Reshaping a minibinder against a bacterial nucleotidyltransferase

The surface this binder covers belongs to a nucleotidyltransferase family protein from Pseudomonadota, and it is built from helices, short strands and the loops between them. Much of it is charged, with acidic and basic side chains surrounding a few hydrophobic ones.

The target sequence: MPTHAQLRDIIAADPLRMRCLAHVRALALPDCWVAAGFVRSAVWDHLHRHGRSALPADIDVIWFDRARCDAAVDAEIEARLRRADASLEWSVKNQARMHLHNGDRPYRTAADAMCHWPETATAIGVRLSAEGEIEVAAPLGLDDLFALIVRPTAAFRGRKRQVYLDRLAAKRWSETWPDLRIVQG

The starting binder, 66 residues long: MIKDRSFRSMKAEFRRLMRRLRRSDDGSGSSSFRSNSSSSRRVRRRAKEIMRKKYGNPLWWYMMLS

Modelled complex:
């Protein structure tokens, strides 16, 4: 079964995540996705038969626009989302500004930025189209996510490897998802 | 490596900062109908801002990325 179709089905069956996607769609931001643990935890909970899937502590919204790289723009968008749903902690980051902070070359798109995230299973975004369809950005594929493999991206196998390991230690994912297979890098 | 120890120290500092901010925010006194979730999110948001200014976006952002 195609993993993209399976991911769309998992998200579509989740009313809380669908409401989040609708809030983000209303922003009408270019190249905009809800990503990382928002997507990853839905799949991991499904594969563990956990029933209802809790949202992560932060809802990571990413977008890409070279014309609006001021961090204050992201803060204003966060405030708009907070007004729309104050029960959630929104994090908004224009990926066009993140390369300097990450020590990377400039990214070309939100998907390109995701390729430089710590884990392959984290480098995944979803969005709701104007027509109500769930769209998937998975620049590194969905294989590790659906195989329950936690694996560093290429960017985190060398100089940033310790950041990946520290992130694993801080997140403690195996306590919630015991079937995960952790690659130590 | 120095980054390894800085990351762990940053995590511990974030937790301590949140406890400190919760104590100062607790001055409202009425907890019967005030959501701890709303107050917790306000405290967490403030703590994240303080930490970001201290440590910069790259390391802080990877810690907070869900």
């Amino acid at each position: 079964m195609p993993t993209h179709a399976q991911l769309r089905d998992i998200i579509a069956a989740d009313p809380l995540r669908m409401r989040c996607l609708a809030h983000v769609r209303a922003l009408a931001l270019p190249d905009c996705w809800v990503a990382a643990g928002f997507v990853r935890s839905a799949v991991w909970d499904h594969l563990h038969r956990h029933g209802r899937s809790a949202l992560p502590a932060d809802i990571d919204v990413i977008w890409f626009d070279r014309a609006r790289c001021d961090a204050a723009v992201d803060a204003e968008i966060e405030a708009r989302l907070r007004r729309a749903d104050a029960s959630l902690e929104w994090s908004v980051k224009n990926q066009a500004r993140m390369h300097l902070h990450n020590g990377d070359r400039p990214y070309r798109t939100a998907a390109d930025a995701m390729c430089h995230w710590p884990e392959t299973a984290t480098a995944i975004g979803v969005r709701l189209s104007a027509e109500g369809e769930i769209e998937v950005a998975a620049p590194l594929g969905l294989d590790d996510l659906f195989a329950l493999i936690v694996r560093p991206t290429a960017a985190f196998r060398g100089r940033k490897r310790q950041v990946y390991l520290d992130r694993l230690a801080a997140k403690r994912w195996s306590e919630t998802w015991p079937d995960l297979r952790i690659v130590q890098g | 490596m120095i980054k390894d120890r800085s990351f762990r120290s940053m995590k511990a500092e974030f937790r301590r900062l949140m406890r400190r901010l919760r104590r100062s925010d607790d001055g409202s006194g009425s907890s019967s109908f005030r959501s701890n979730s709303s107050s917790s999110r306000r405290v967490r948001r403030r703590a994240k801002e303080i930490m970001r200014k201290k440590y910069g976006n790259p390391l802080w952002w990877y810690m907070m990325l869900s």

At the start, the binder's first helix lay against target D166, R167 and A170, while its second offered basic side chains to target D58 and E89. The short third helix and the tail reached toward target M98, W117 and G37. A script chose the mutations, applying each set to the best design so far, called the parent sequence here. All structures and binding outcomes below are computational estimates, and none has been measured.

Trial 1. L59V: predicted binding held steady versus the parent sequence. Leucine at this position in the binder's third helix only grazed target V163, and valine did the same. So light a contact apparently cared little about one carbon, and the parent sequence stayed.

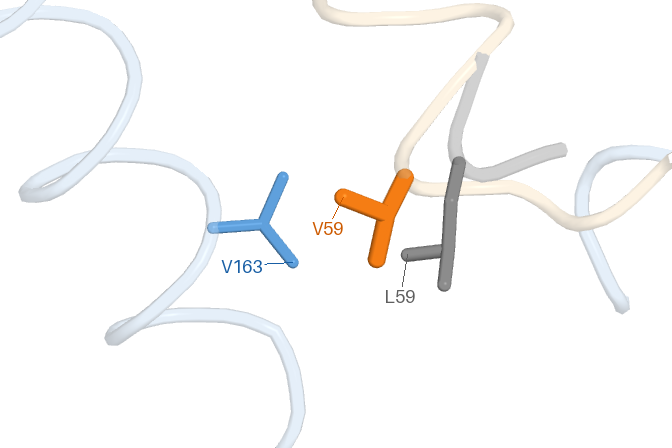
L59V beside target V163, with the old side chain in gray, the new one in orange and target residues in blue. The close-ups each come from a single predicted structure, whose polar contacts are dashed; the text counts only contacts that most of the models share.

Trial 2. The K3R variant was set against the parent sequence, and its predicted binding was about the same. Neither lysine nor arginine, in the loop at the binder's N-terminus, made a lasting contact with the target. The swap kept the positive charge and was not carried forward.

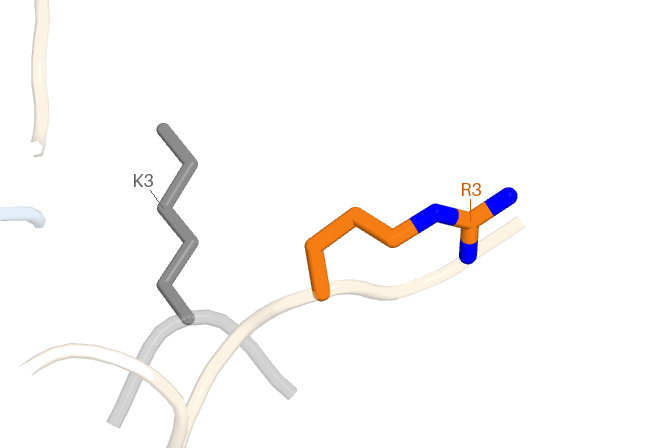
K3R, with the old binder laid onto the new pose and no target residue near enough to draw.

Trial 3. G56T likely made the binder tighter than the parent sequence. In the loop before the third helix, glycine had no stable contact, and threonine merely brushed target H101. That hardly explains the gain, although a branched side chain may have limited the loop's flexibility. G56T was kept.

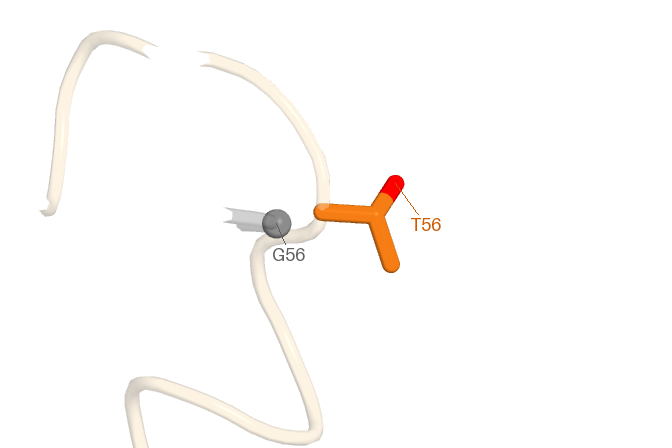
G56T, with no target residue near enough to draw.

Trial 4. For the M64F variant, the predicted affinity declined. Methionine in the binder's third helix had skimmed target D58, D60 and K171, whereas phenylalanine skimmed only D58 and K171. Such faint contacts give no clear reason for the decline, and the mutation was set aside.

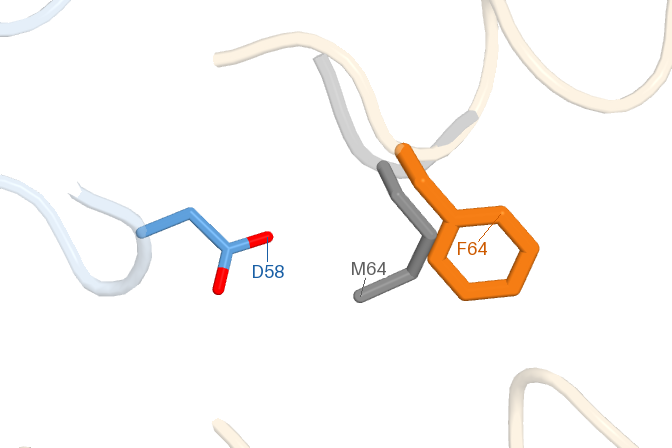
M64F beside target D58.

Trial 5. Given R45S+K48R+S66T, the binder was expected to bind the target far worse, and it could not be placed reliably. In the parent sequence, second-helix R45 had rested on target R82 despite their like charges, and K48 had formed salt bridges with target D58 and E89. The binder's terminal S66 had hydrogen-bonded to target G37, R40, D60 and R167. Threonine's extra methyl may have crowded that site, but the mutations could not be judged separately, and all were discarded.

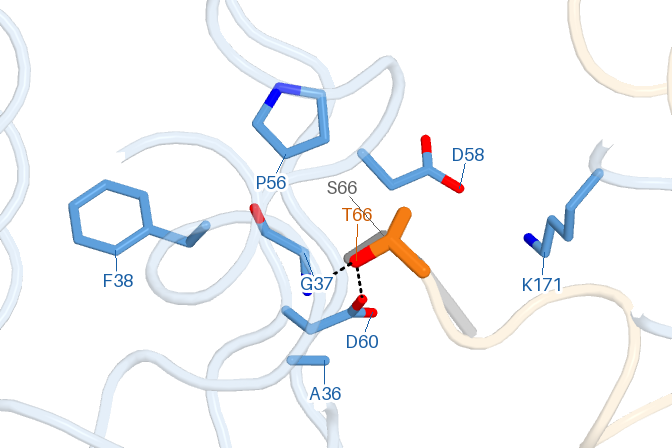
S66T among target A36, G37, F38, P56, D58, D60 and K171.

Trial 6. K11Q yielded a binder predicted to grip the target more firmly than the parent sequence. The first-helix lysine had hydrogen-bonded to the backbone of target A170, and glutamine nestled against that residue instead. Binder R8 gained a salt bridge with target D166, while L65 lost its packing against target D60. A neutral side chain may sit more easily near target R167 and K171. K11Q joined the parent sequence.

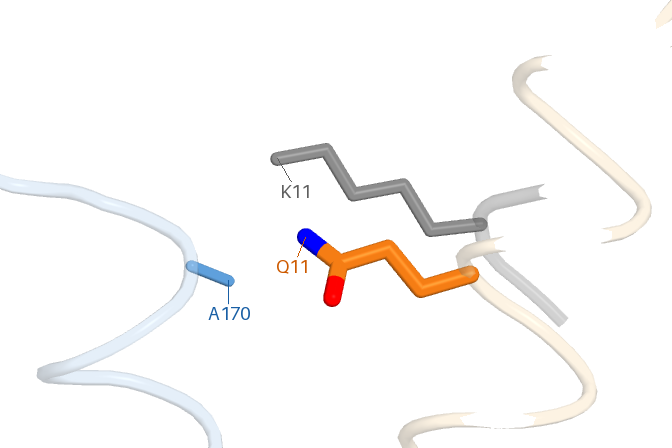
K11Q beside target A170.

Trial 7. A12K+R52E+N57G: predicted binding improved over the parent sequence. Binder position 12 stayed clear of the target, and loop position 57 brushed target H101 both before and after. In the second helix, R52 had no regular partner, but E52 came just within reach of target K93, a plausible charge match. Binder R41 gained packing against target E89, and the backbone of M63 bonded to target K171. On the other hand, binder D4 drew near the like-charged target D166, and the salt bridges from R8 to target D166 and K48 to target E89 disappeared. All three mutations were kept, with no way to divide the credit.

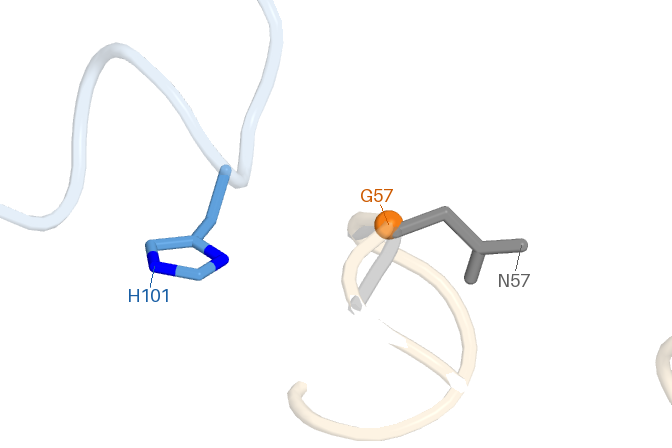
N57G beside target H101.

Trial 8. Set against the parent sequence, F7V+R8P+W61N was essentially indistinguishable in predicted binding. In the first helix, valine kept phenylalanine's contact with target D166 but not with R167, and proline at position 8 newly touched D166. In the third helix, W61 had lain against target K93, M98 and W117, whereas asparagine hydrogen-bonded to target N102. Giving up the large ring cost nothing overall, though gains and losses may have cancelled. The parent sequence stayed.

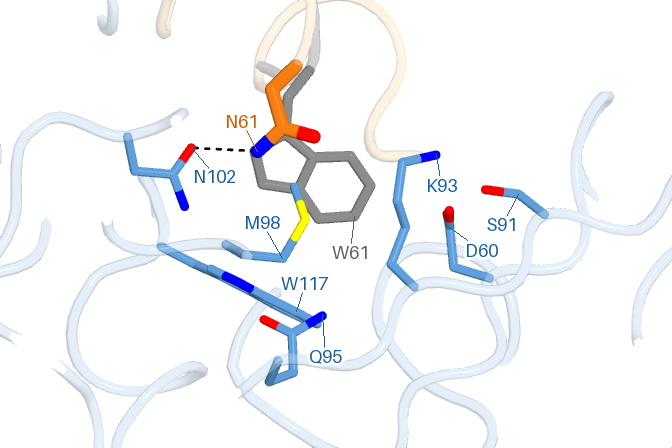
W61N among target D60, K93, M98, N102 and W117.

Trial 9. F7W+R41K+L65D likely made a far looser binder, with no dependable modelled position on the target. Binder F7 had leaned on target D166 and R167, and R41 had hydrogen-bonded to the backbone of target A86. In the tail, L65 had been tucked among target A36, D60, W117 and T122. Putting a carboxylate into that partly hydrophobic space, next to another aspartate, is a plausible cause, though it was not tested alone. The set was dropped.

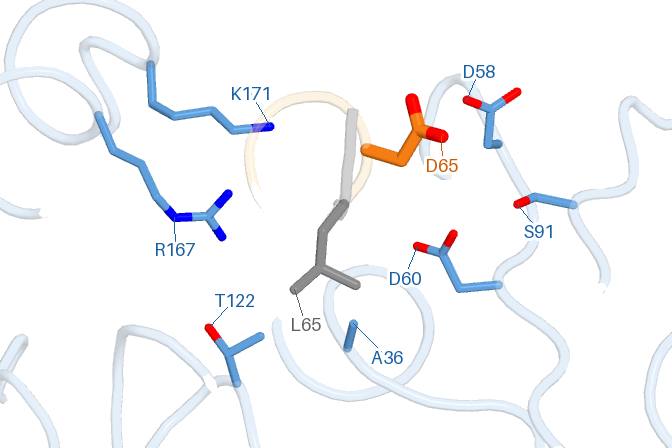
L65D among target A36, D58, D60, T122, R167 and K171.

Trial 10. For K48P+T56V+S66T, the predicted affinity fell sharply, and no convincing complex emerged. Binder K48 had paired with target D58, and proline both removes that charge and tends to disrupt a helix. The backbone of binder T56 had by now been bonding to target H101, and S66 had held its polar network. This second large loss involving S66T again included a change at K48, so neither position could be singled out. Nothing was kept.

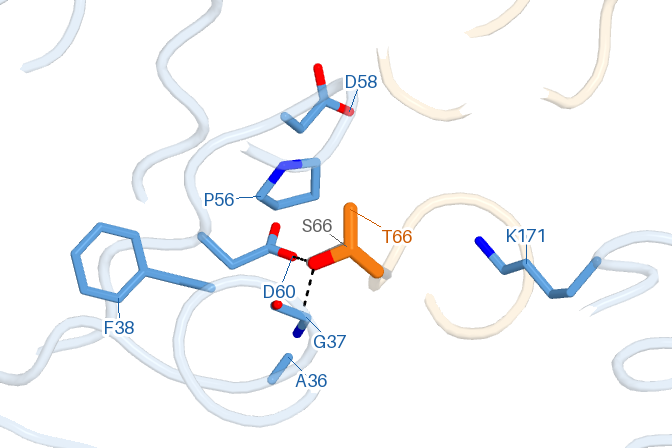
S66T with target A36, G37, F38, P56, D58, D60 and K171 around it.

Trial 11. With R44K+P58R+L65E, the binder was expected to bind far worse, and its placement was again uncertain. Binder R44 had formed a salt bridge with target D58, and loop residue P58 had rested against target H101 and N102. Glutamate, like aspartate earlier, put a negative charge where L65 had packed against target W117. That fits a preference for a hydrophobic residue there, although the other mutations may have contributed. The parent sequence was unchanged.

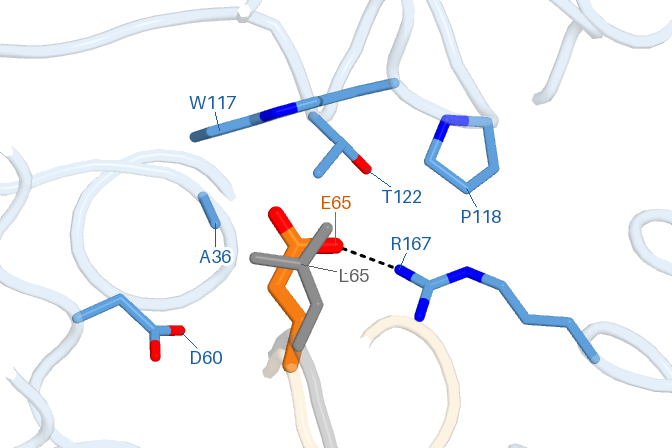
L65E among target A36, D60, W117, P118, T122 and R167.

Trial 12. W61N+Y62A+M64F yielded a binder with a firmer predicted grip than the parent sequence. In the third helix, N61 traded tryptophan's packing for hydrogen bonds to target N102 and R167. A62 kept a backbone bond to target R167 but gave up tyrosine's bond to target K160 and its packing against N102, P118, F156 and V163. F64 only skimmed target D58 and D60.

Elsewhere, binder E52 gained a salt bridge with target R97 and contact with H101, I2 reached target R159, and D4 moved away from target D166, while the backbone bonds from T56 and M63 were lost. Binder W60 now lay against target K93 and M98, where W61 had been, suggesting that the smaller side chains let the helix reseat. All three mutations were carried forward, including M64F, which had hurt on its own in an earlier background.

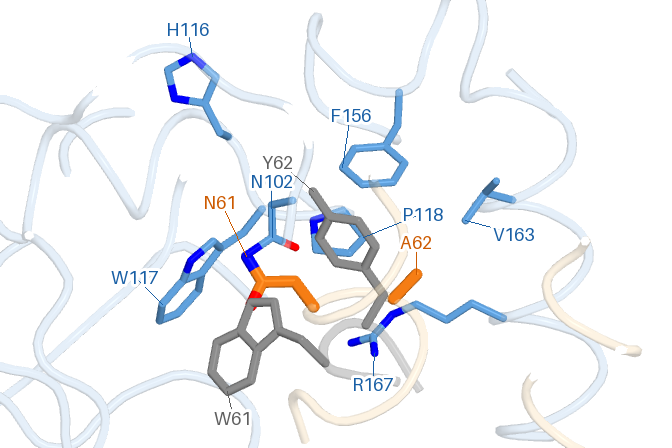
Y62A and W61N near target N102, W117, P118, F156, V163 and R167.

Trial 13. F7V+R23A+L59A: predicted binding held steady versus the parent sequence. V7 retained contact with target D166 but lost R167 and A170. Binder position 23 remained away from the target, and A59 still touched target V163, as leucine had. Backbone hydrogen bonds around binder positions 52 to 58 were reshuffled, and I2 left target R159. Positions 7 and 59 again appeared tolerant of smaller residues, but the set was not adopted.

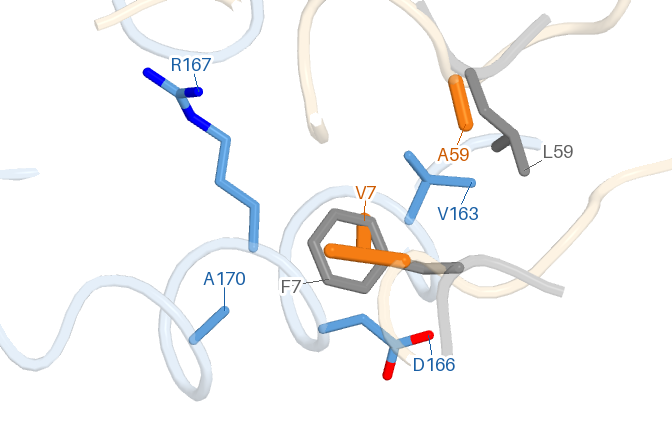
F7V and L59A near target V163, D166, R167 and A170.

Trial 14. The R41K+E52N+A62V variant was far inferior to the parent sequence in predicted binding, and the model found no trustworthy arrangement for it. Binder R41 had bonded to the backbone of target A86 and touched E89, contacts that lysine may reproduce poorly. Asparagine removed the charge that E52 had offered target R97. Valine added branching at position 62, whose backbone had bonded to target R167. Any of these could have mattered, and none was kept.

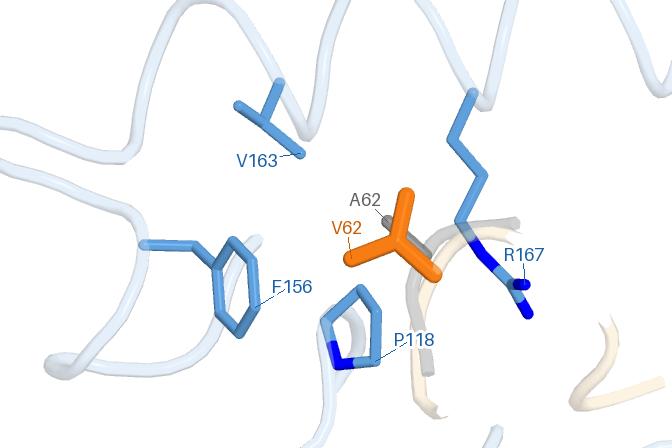
A62V among target P118, F156, V163 and R167.

Trial 15. G57S+W60F+A62Y likely made the binder looser than the parent sequence. Binder G57 had shared a backbone hydrogen bond with target N102, while serine only grazed H101. W60 had packed against target K93, M98 and H101 and made backbone bonds to H101 and N102, but phenylalanine held no lasting contact. Y62 recovered its old contacts, including target F156 and K160, yet binder E52 lost target R97 and H101. The tyrosine evidently did not make up for these losses, and the set was rejected.

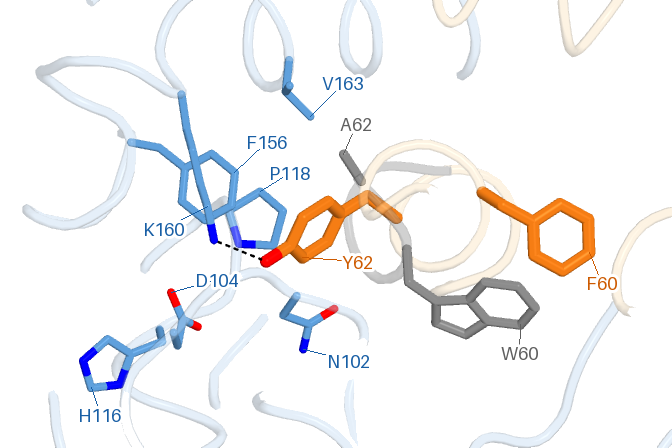
A62Y and W60F near target N102, P118, F156, K160 and V163.

The best design overall came from trial 12 and carried K11Q+A12K+R52E+G56T+N57G+W61N+Y62A+M64F. It was predicted to bind far better than the starting binder, with a confidently modelled interface.

The final sequence: MIKDRSFRSMQKEFRRLMRRLRRSDDGSGSSSFRSNSSSSRRVRRRAKEIMEKKYTGPLWNAMFLS

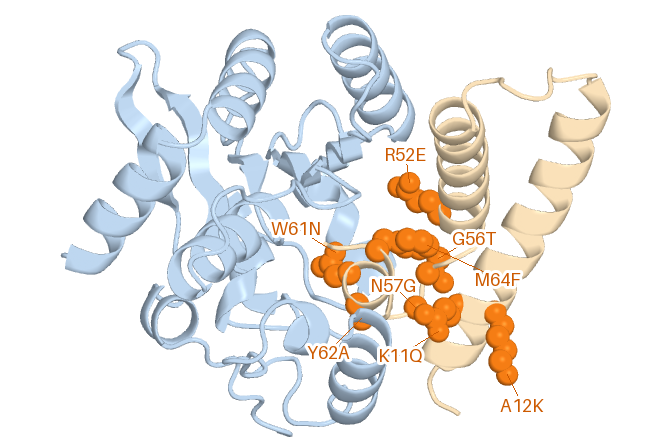
The whole final complex, with the target in pale blue, the binder in pale orange and side chains that differ from the start as orange spheres.

For this target, the predictions favor a binder whose tail ends in a hydrophobic L65 against target A36, W117 and T122, followed by a small, polar S66 bonded to target G37, R40, D60 and R167. Along the second helix, they favor basic R41, R44, R45 and K48 facing the region around target D58 and E89, then acidic E52 opposite target R97. Between these, the preferred arrangement has T56 and G57 in the loop, a large aromatic W60 against target K93 and M98, polar N61 beside target N102, and a small A62. On the first helix, neutral glutamine at position 11 outperformed lysine beside target A170, while positions 3, 7 and 59 tolerated the modest changes tried.

The predictions argue against acids at position 65, threonine at 66, lysine at 41, proline in the second helix and shrinking W60. Each of those warnings comes from mutations made in groups, so they identify suspects rather than proven causes.